Substitutions in a minibinder against a Marinobacterium dehydrogenase

The starting design is a 65-residue helical minibinder that rests its third helix against a dehydrogenase from Marinobacterium. Every structure and binding verdict here comes from computation, with nothing measured.

Target sequence: MKIQPKPSIVPLPAPRFLPRRTRTKLLPLEPCVTNSHAFHLNLLKIAYNNLTQQADFKDDQVESVNIEFLNQFASLVEAYEQHQPGAYDQGQDVLVRMVRSYPQYVHLVARDLFWLFGGECLHFMSDEEIGQFQQLDEALSEAEAQQHEVDYLQLRQAVLDPGSDTRH

Starting binder: MNKRELLEILRRLYEQAGSNEALRARIPKKIEQLETRNLDEEGFTKVVRFANVAAREVEKWRASQ

Modelled complex:
């Protein structure tokens, strides 16, 4: 008999060796955020840490699908931190899954991360946002080409916060 | 997507940019970076993002012509 809906939710097996730090502890933030990689790693960690505090992920009655998602997110953070191949594809998958399955928590994720991972994530961004982040990428690329040391946060504020008196 | 496919996309966008001076100045720089540098995943992803945005800009510019 073949009268089954497409399986959309399968209980996550409970692996005996799942690292506890990926589900039970807050991730430590980077102490010095002077470059783009460290800045975005902190944004990932902040999003993960905030997510673990939400009711769907904190209760002792947490559904296995939510545990699986937290583990997927933690794996993304590690892959990005370690510059593992495929980290950007993992990022797209995590953020798309957040929009589809956890829309109530999407506000916990900085827009920078949607831009960072690109691909399908760009569909969730406005033309104005995309334009601003593209300008930031170009400014950073220009500074790198001139071999200037760049305070990424300062550059980001100058480009994305046009209410300041700074023009780029 | 691989490097060869991305180069083909960028070259097509360059031709489609017509008289759009900003796009025609920016696209060759990305092509040069892709051809001459050994980009890691982050660098390659930046070029992919550039191409996606450039495609949107070309579409809008051509529609306005």
């Amino acid at each position: 008999m073949k009268i089954q809906p497409k399986p959309s939710i399968v209980p996550l097996p409970a692996p005996r060796f799942l690292p506890r730090r990926t589900r039970t502890k807050l991730l430590p933030l980077e102490p010095c955020v002077t470059n783009s990689h460290a800045f975005h790693l902190n944004l990932l960690k902040i999003a993960y840490n905030n997510l673990t505090q939400q009711a769907d992920f904190k209760d002792d009655q947490v559904e296995s699908v939510n545990i699986e998602f937290l583990n997927q997110f933690a794996s993304l953070v590690e892959a990005y931190e370690q510059h593992q191949p495929g980290a950007y594809d993992q990022g797209q998958d995590v953020l798309v899954r957040m929009v589809r399955s956890y829309p109530q928590y999407v506000h916990l994720v900085a827009r920078d991360l949607f831009w960072l991972f690109g691909g399908e994530c760009l569909h969730f961004m406005s033309d104005e946002e995309i334009g601003q982040f593209q300008q930031l990428d170009e400014a950073l690329s220009e500074a790198e080409a001139q071999q200037h040391e760049v305070d990424y946060l300062q550059l980001r504020q100058a480009v994305l916060d046009p209410g300041s008196d700074t023009r780029h | 997507m691989n490097k060869r496919e991305l180069l083909e996309i960028l070259r097509r966008l360059y031709e489609q940019a017509g008289s759009n001076e900003a796009l025609r100045a920016r696209i060759p720089k990305k092509i040069e970076q892709l051809e001459t540098r050994n980009l890691d995943e982050e660098g390659f992803t930046k070029v992919v993002r550039f191409a996606n945005v450039a495609a949107r800009e070309v579409e809008k510019w051509r529609a306005s012509q």

At one end of that helix, binder Glu41, Glu42 and Thr45 gather around target Tyr88. In the middle, binder Arg49 hydrogen bonds to the backbone of target Trp115 and Leu116 and forms a salt bridge with Asp137, while binder Val53 lies against target Trp115 and Ile130. At the far end, binder Arg56 and Lys60 both pair with target Asp127. This design is the first reference, meaning the best so far, on which each variant is built.

The first variant combines E42D, R49I and K60H, and the predicted verdict is strongly detrimental. It cannot be placed reliably on the target. Isoleucine has no way to reproduce the polar contacts of Arg49, but shortening Glu42 or replacing the charged Lys60 could also contribute.

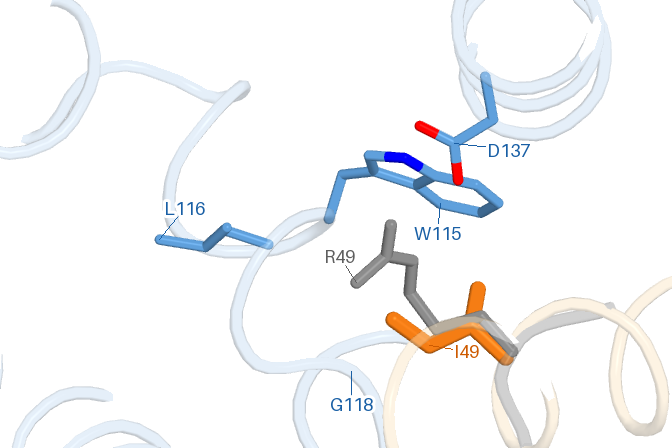
R49I overlaid on the reference pose, with the old side chain gray, the new one orange, and target Trp115, Leu116, Gly118 and Asp137 blue. Each close-up shows one of several predicted models, with close polar atoms joined by dashes; some don't hold up in repeat predictions, and the text doesn't count them.

For R26M, the model reports impaired binding. Arg26, on the binder's second helix, only grazes target Gln134 and Glu138, and methionine keeps just a faint contact with Glu138. Losing a positive charge near that acidic residue may be the cost.

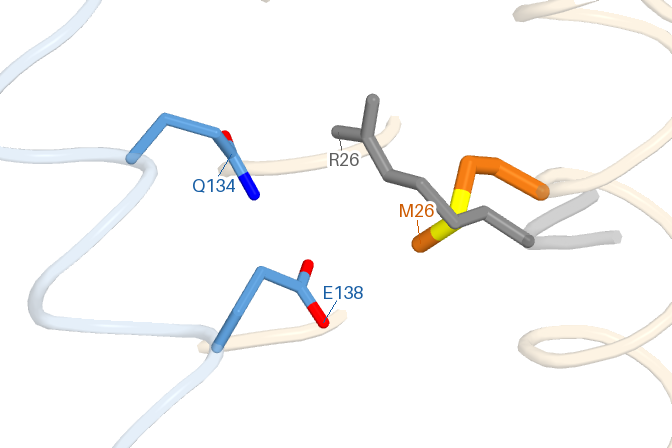
R26M beside target Gln134 and Glu138.

For this binder, R49Y, R56H and K60I together are predicted to hinder binding severely. No dependable pose emerges. The substitutions remove the side chains that pair with target Asp137 and Asp127, which suggests that charge matching matters, though their effects cannot be separated.

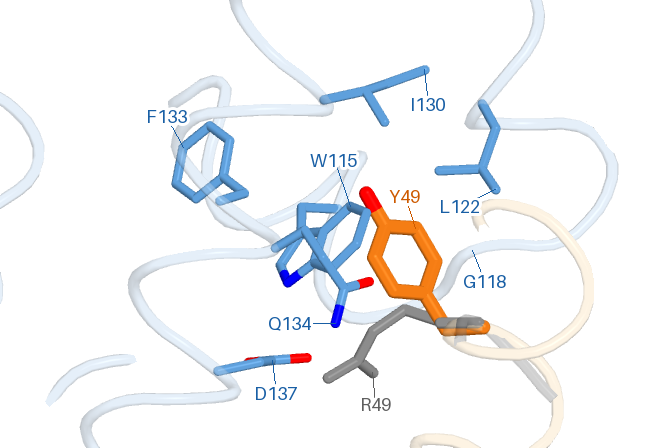
R49Y overlaid on the reference pose, near target Trp115, Ile130, Gln134 and Asp137.

With E41L, R49A and R56Q, computed binding is much weaker than the reference, and the binder's position is uncertain. Leucine cannot make Glu41's hydrogen bond to the backbone of target Gly86, and neither alanine nor glutamine can replace an arginine salt bridge.

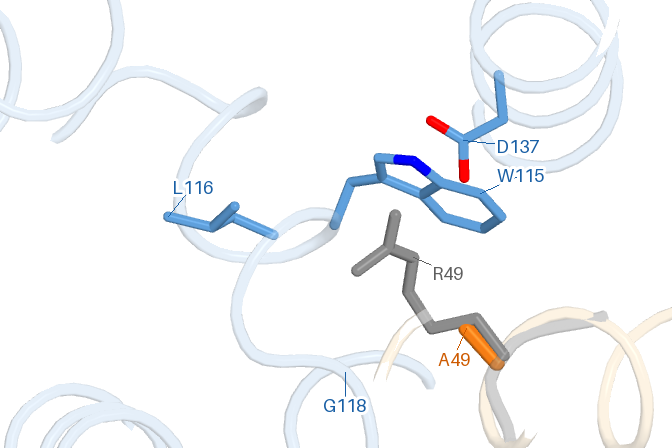
R49A overlaid on the reference pose, with target Trp115, Leu116, Gly118 and Asp137.

E42M appears detrimental to predicted binding. Glutamate sits against target Tyr88, whereas methionine merely brushes Ser36, Tyr80, Tyr88 and Leu116. Binder Arg49 also loses its packing against target Gly118. Several glancing contacts seem a poor trade for a settled one.

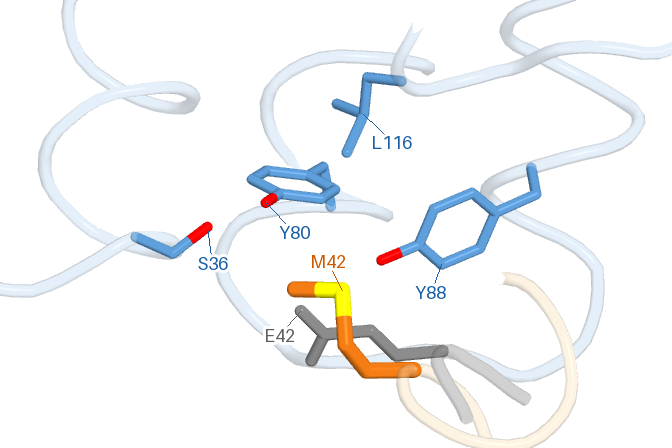
E42M among target Ser36, Tyr80, Tyr88 and Leu116.

The computed verdict on E41K, E42K and R49M is heavily detrimental. Two charges reverse beside target Tyr88, and methionine lacks the guanidinium group that bonds to the target backbone and Asp137. Without a trustworthy pose, the new contacts are unknown.

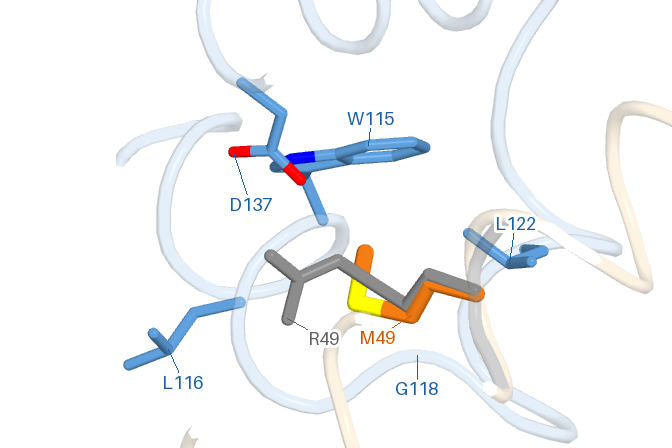
R49M overlaid on the reference pose, near target Trp115, Leu116, Leu122 and Asp137.

For R26Y, T45H and K60H, the model gives greatly improved binding. Where Thr45 meets only target Tyr88, His45 lies against both Tyr88 and Phe117 and hydrogen bonds to the backbone of Leu116 and Phe117. An imidazole ring offers a flat face and polar nitrogens, which plausibly suits this mix of aromatic rings and exposed backbone. Binder Tyr26 also settles against target Glu138. The gain comes even though His60 gives up the salt bridge to target Asp127 and Arg49 loses its packing on target Gly118. No single substitution can take the credit here, and all three carry forward as the new reference.

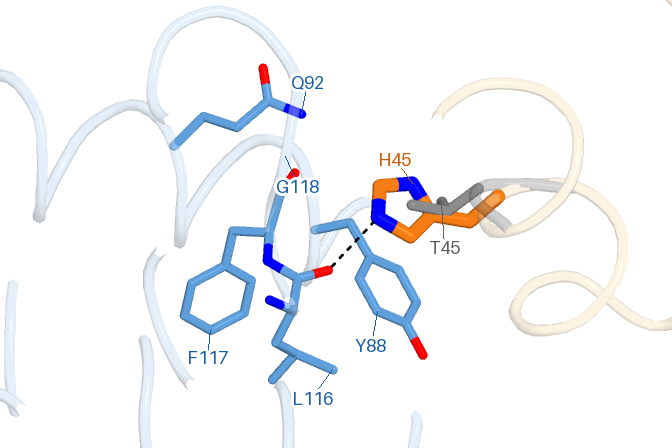
T45H with target Tyr88, Gln92, Leu116, Phe117 and Gly118.

In this binder, V53I is expected to hinder binding. Both side chains rest on target Trp115 and Ile130, so the contacts do not explain the loss. The extra methyl group may simply fit less comfortably.

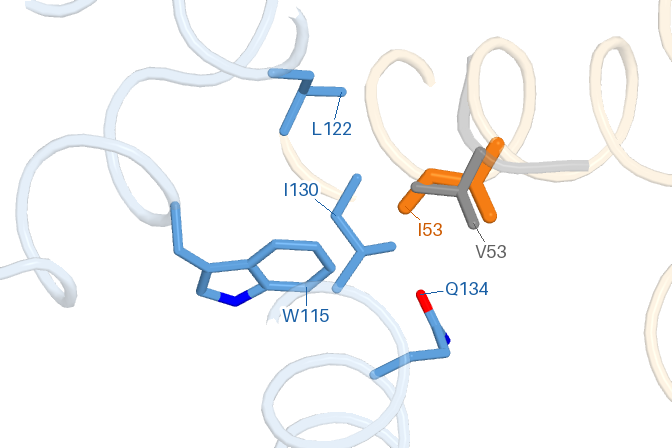
V53I against target Trp115, Leu122, Ile130 and Gln134.

The prediction for R49W is binding far weaker than the reference, with no reliable placement. This variant isolates position 49. Tryptophan offers plenty of surface, but it is rigid and uncharged, and presumably cannot link the backbone of target Trp115 and Leu116 to Asp137 as arginine does.

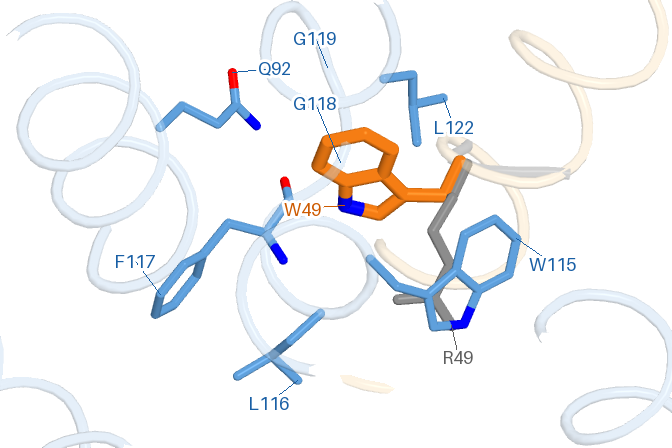
R49W overlaid on the reference pose, near target Trp115, Leu116, Phe117 and Leu122.

F50L appears highly detrimental in the model. Binder Phe50 only skims target Gln134 and Glu138, and leucine retains a light touch on Gln134. Binder Tyr26, however, stops packing against target Glu138. The phenyl ring may therefore support neighboring interface residues despite making little contact itself.

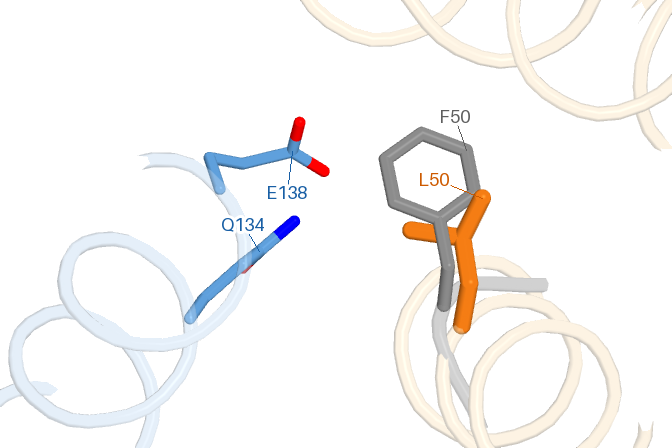
F50L near target Gln134 and Glu138.

Y26N, R37L and R49M together receive a strongly detrimental prediction. Met49 lies against target Trp115, Gly118 and Leu122 without arginine's hydrogen bonds or salt bridge, and Asn26 hardly reaches target Glu138. Binder position 37 makes no lasting contact either way. Val53 gains packing against target Gln134, but that apparently cannot offset the losses.

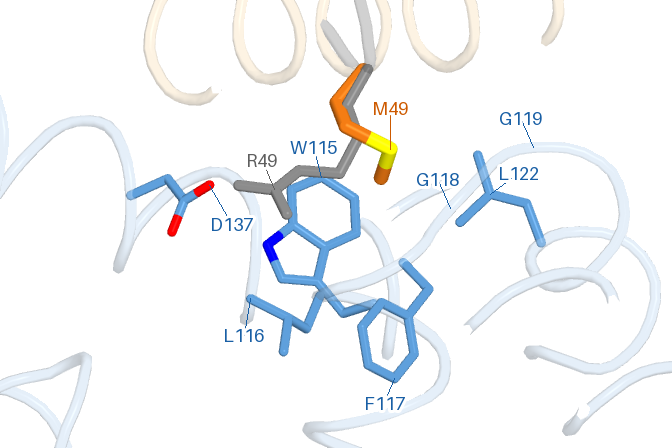
R49M among target Trp115, Gly118, Leu122 and Asp137.

The model's result for H45V is greatly impaired binding. Valine keeps contact with target Tyr88 but loses Phe117 and the backbone hydrogen bonds. Binder Glu42 also comes away from Tyr88, and Arg49 loses its bond to the target Trp115 backbone. This supports a role for His45 itself, one that a small nonpolar side chain seems unable to fill.

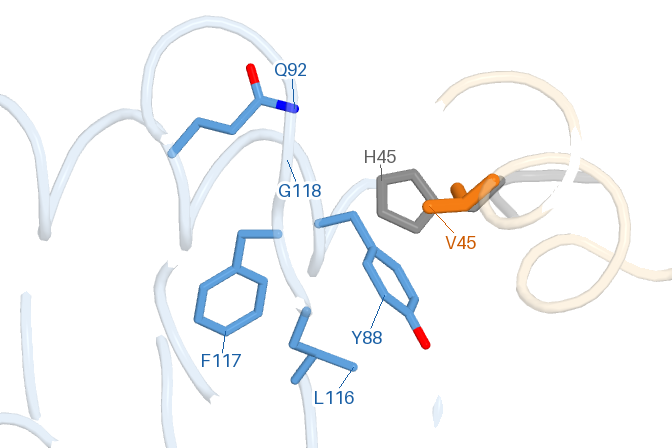
H45V beside target Tyr88, Leu116 and Phe117.

For this binder, R49Y, R56Q and H60Y are predicted to hinder binding badly, and no convincing pose results. The arginines that pair with target Asp137 and Asp127 are gone, and in the reference Arg56 also bonds to the backbone of target Leu122. His60 has little contact to lose, so the arginines are the likelier cause.

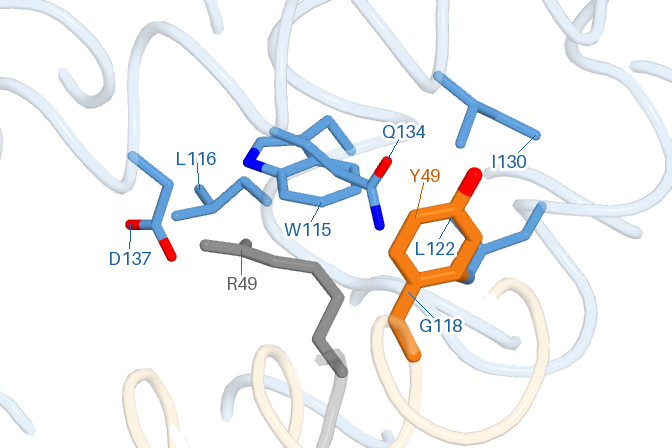
R49Y with target Trp115, Leu122, Ile130 and Asp137.

With Q33N, computed binding is about unchanged from the reference. Binder Gln33 just reaches target Ser141, and the shorter asparagine makes no persistent contact, so little seems to be at stake. The reference keeps Gln33.

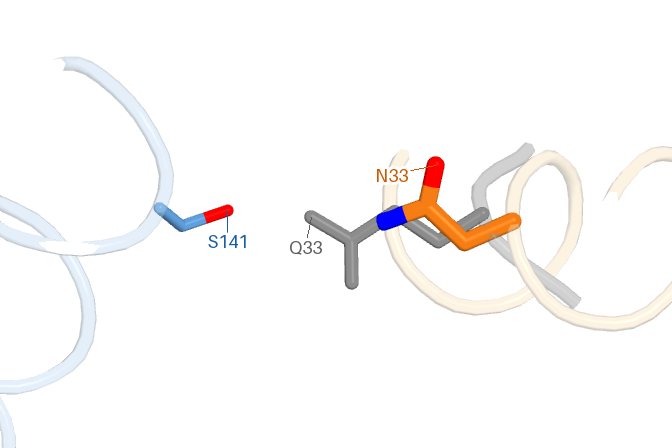
Q33N near target Ser141.

K46R appears beneficial to predicted binding. Lysine only grazes target Asp137, while arginine lies along Asp137 and Leu140 and forms a salt bridge with Glu144, probably helped by its longer reach and broader charged group. The pose also shifts. Binder Arg37 meets target Ala145, and binder Glu41 trades its hydrogen bond to target Gly86 for one to His83. On the debit side, binder Asp40 approaches the like-charged target Glu144, and Tyr26 and Glu42 lose their packing on target Glu138 and Tyr88, respectively. K46R joins the reference.

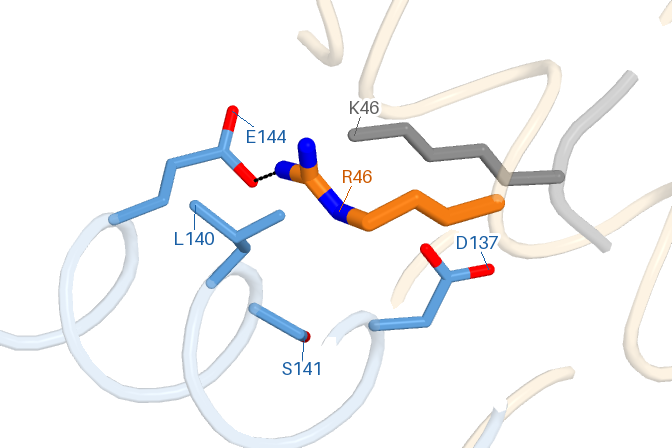
K46R with target Asp137, Leu140, Ser141 and Glu144.

For K30A, E41G and R46L, the modelled verdict is strongly detrimental, and the binder has no well-defined placement. The variant removes the salt bridges from Lys30 to target Glu138 and from Arg46 to target Glu144, along with the side chain that contacts target His83 and Tyr88. Glycine may also loosen the helix.

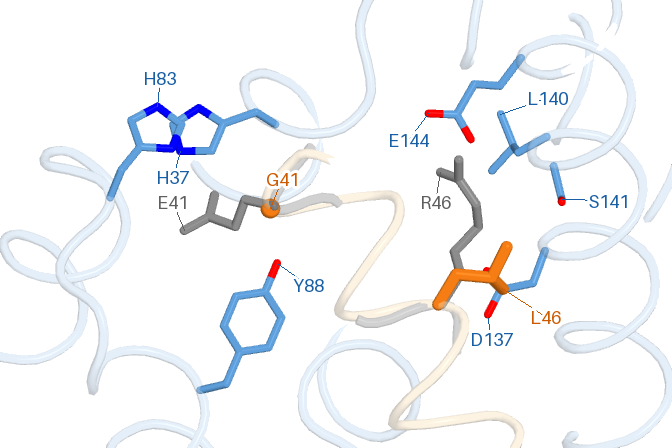
R46L and E41G overlaid on the reference pose, near target His83, Tyr88, Leu140 and Glu144.

The model reports severely impaired binding for R46P, R49A and R56M. The arginines facing target Glu144, Asp137 and Asp127 all disappear, and proline tends to disrupt a helix. Either could explain why no credible pose remains.

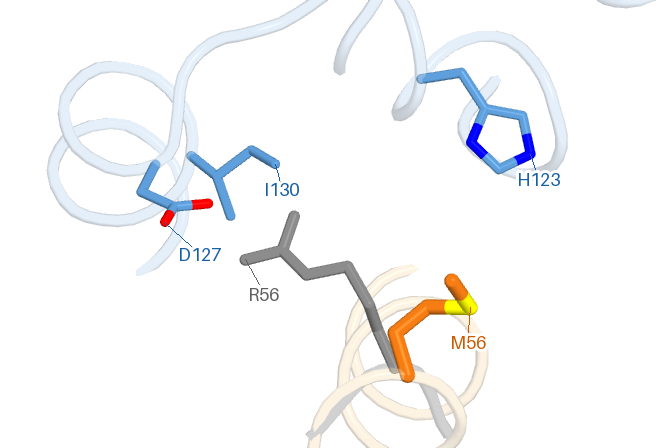
R56M overlaid on the reference pose, with target His123, Asp127 and Ile130.

In this binder, R37F, H45R and R46V are expected to hinder binding greatly. The pose shifts, and Phe37 fails to keep the contact with target Ala145. Arg45 still meets target Tyr88, while Val46 retains target Asp137 but loses Leu140 and the Glu144 salt bridge. That loss is a plausible contributor, though it is not isolated here.

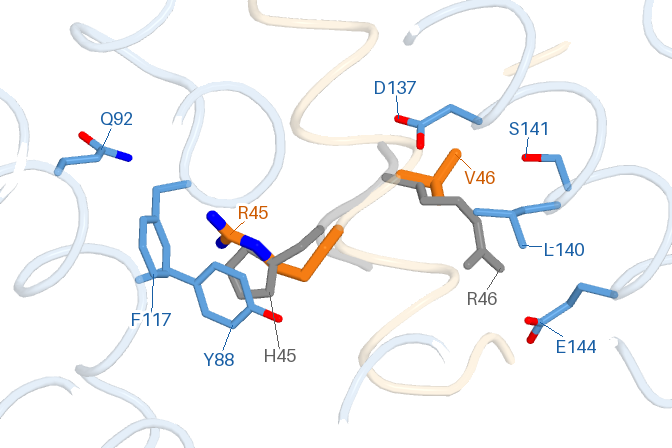
R46V and H45R with target Tyr88, Phe117, Asp137, Leu140 and Glu144.

The best design overall carries R26Y, T45H, K46R and K60H, and its predicted binding is far better than that of the start, with a confidently modelled interface.

Final binder: MNKRELLEILRRLYEQAGSNEALRAYIPKKIEQLETRNLDEEGFHRVVRFANVAAREVEHWRASQ

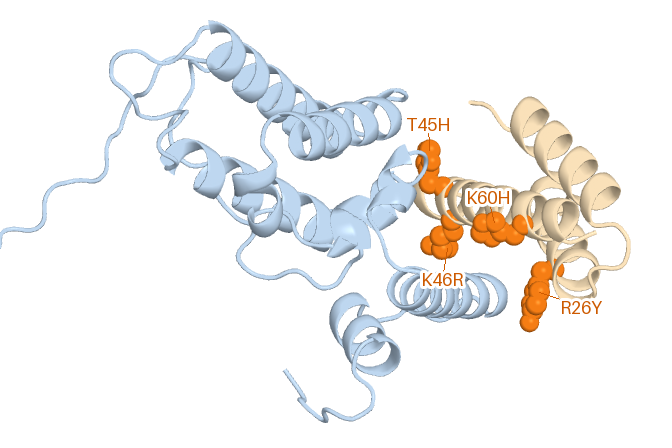
The whole final complex, with the target pale blue, the binder pale orange and the side chains that differ from the start as orange spheres.

The predictions favor a helix that presents arginines to this target's acidic residues: binder Arg46 to Glu144, Arg49 to Asp137 and Arg56 to Asp127. Arg49 also packs against target Trp115 and bonds to the Leu116 backbone, and every variant replacing it fares far worse. At position 46, arginine beats lysine, so shape seems to count as well as charge. The case for Arg56, and for binder Lys30 opposite target Glu138, is less direct, since both change only alongside other residues.

Around those charges, the predictions favor histidine at binder position 45 against target Tyr88, although its backbone hydrogen bonds do not persist in the final pose. They also prefer a compact valine at 53 against target Trp115 and Ile130, and phenylalanine over leucine at 50. Binder Glu41 and Glu42 end up hydrogen bonded to target His83 and the His37 backbone, respectively, while binder positions 33 and 60 look more forgiving. What they disfavor is trading the central charged or hydrogen-bonding side chains for hydrophobic ones, adding bulk at 53, or treating a residue such as Phe50 as dispensable because it makes little direct contact.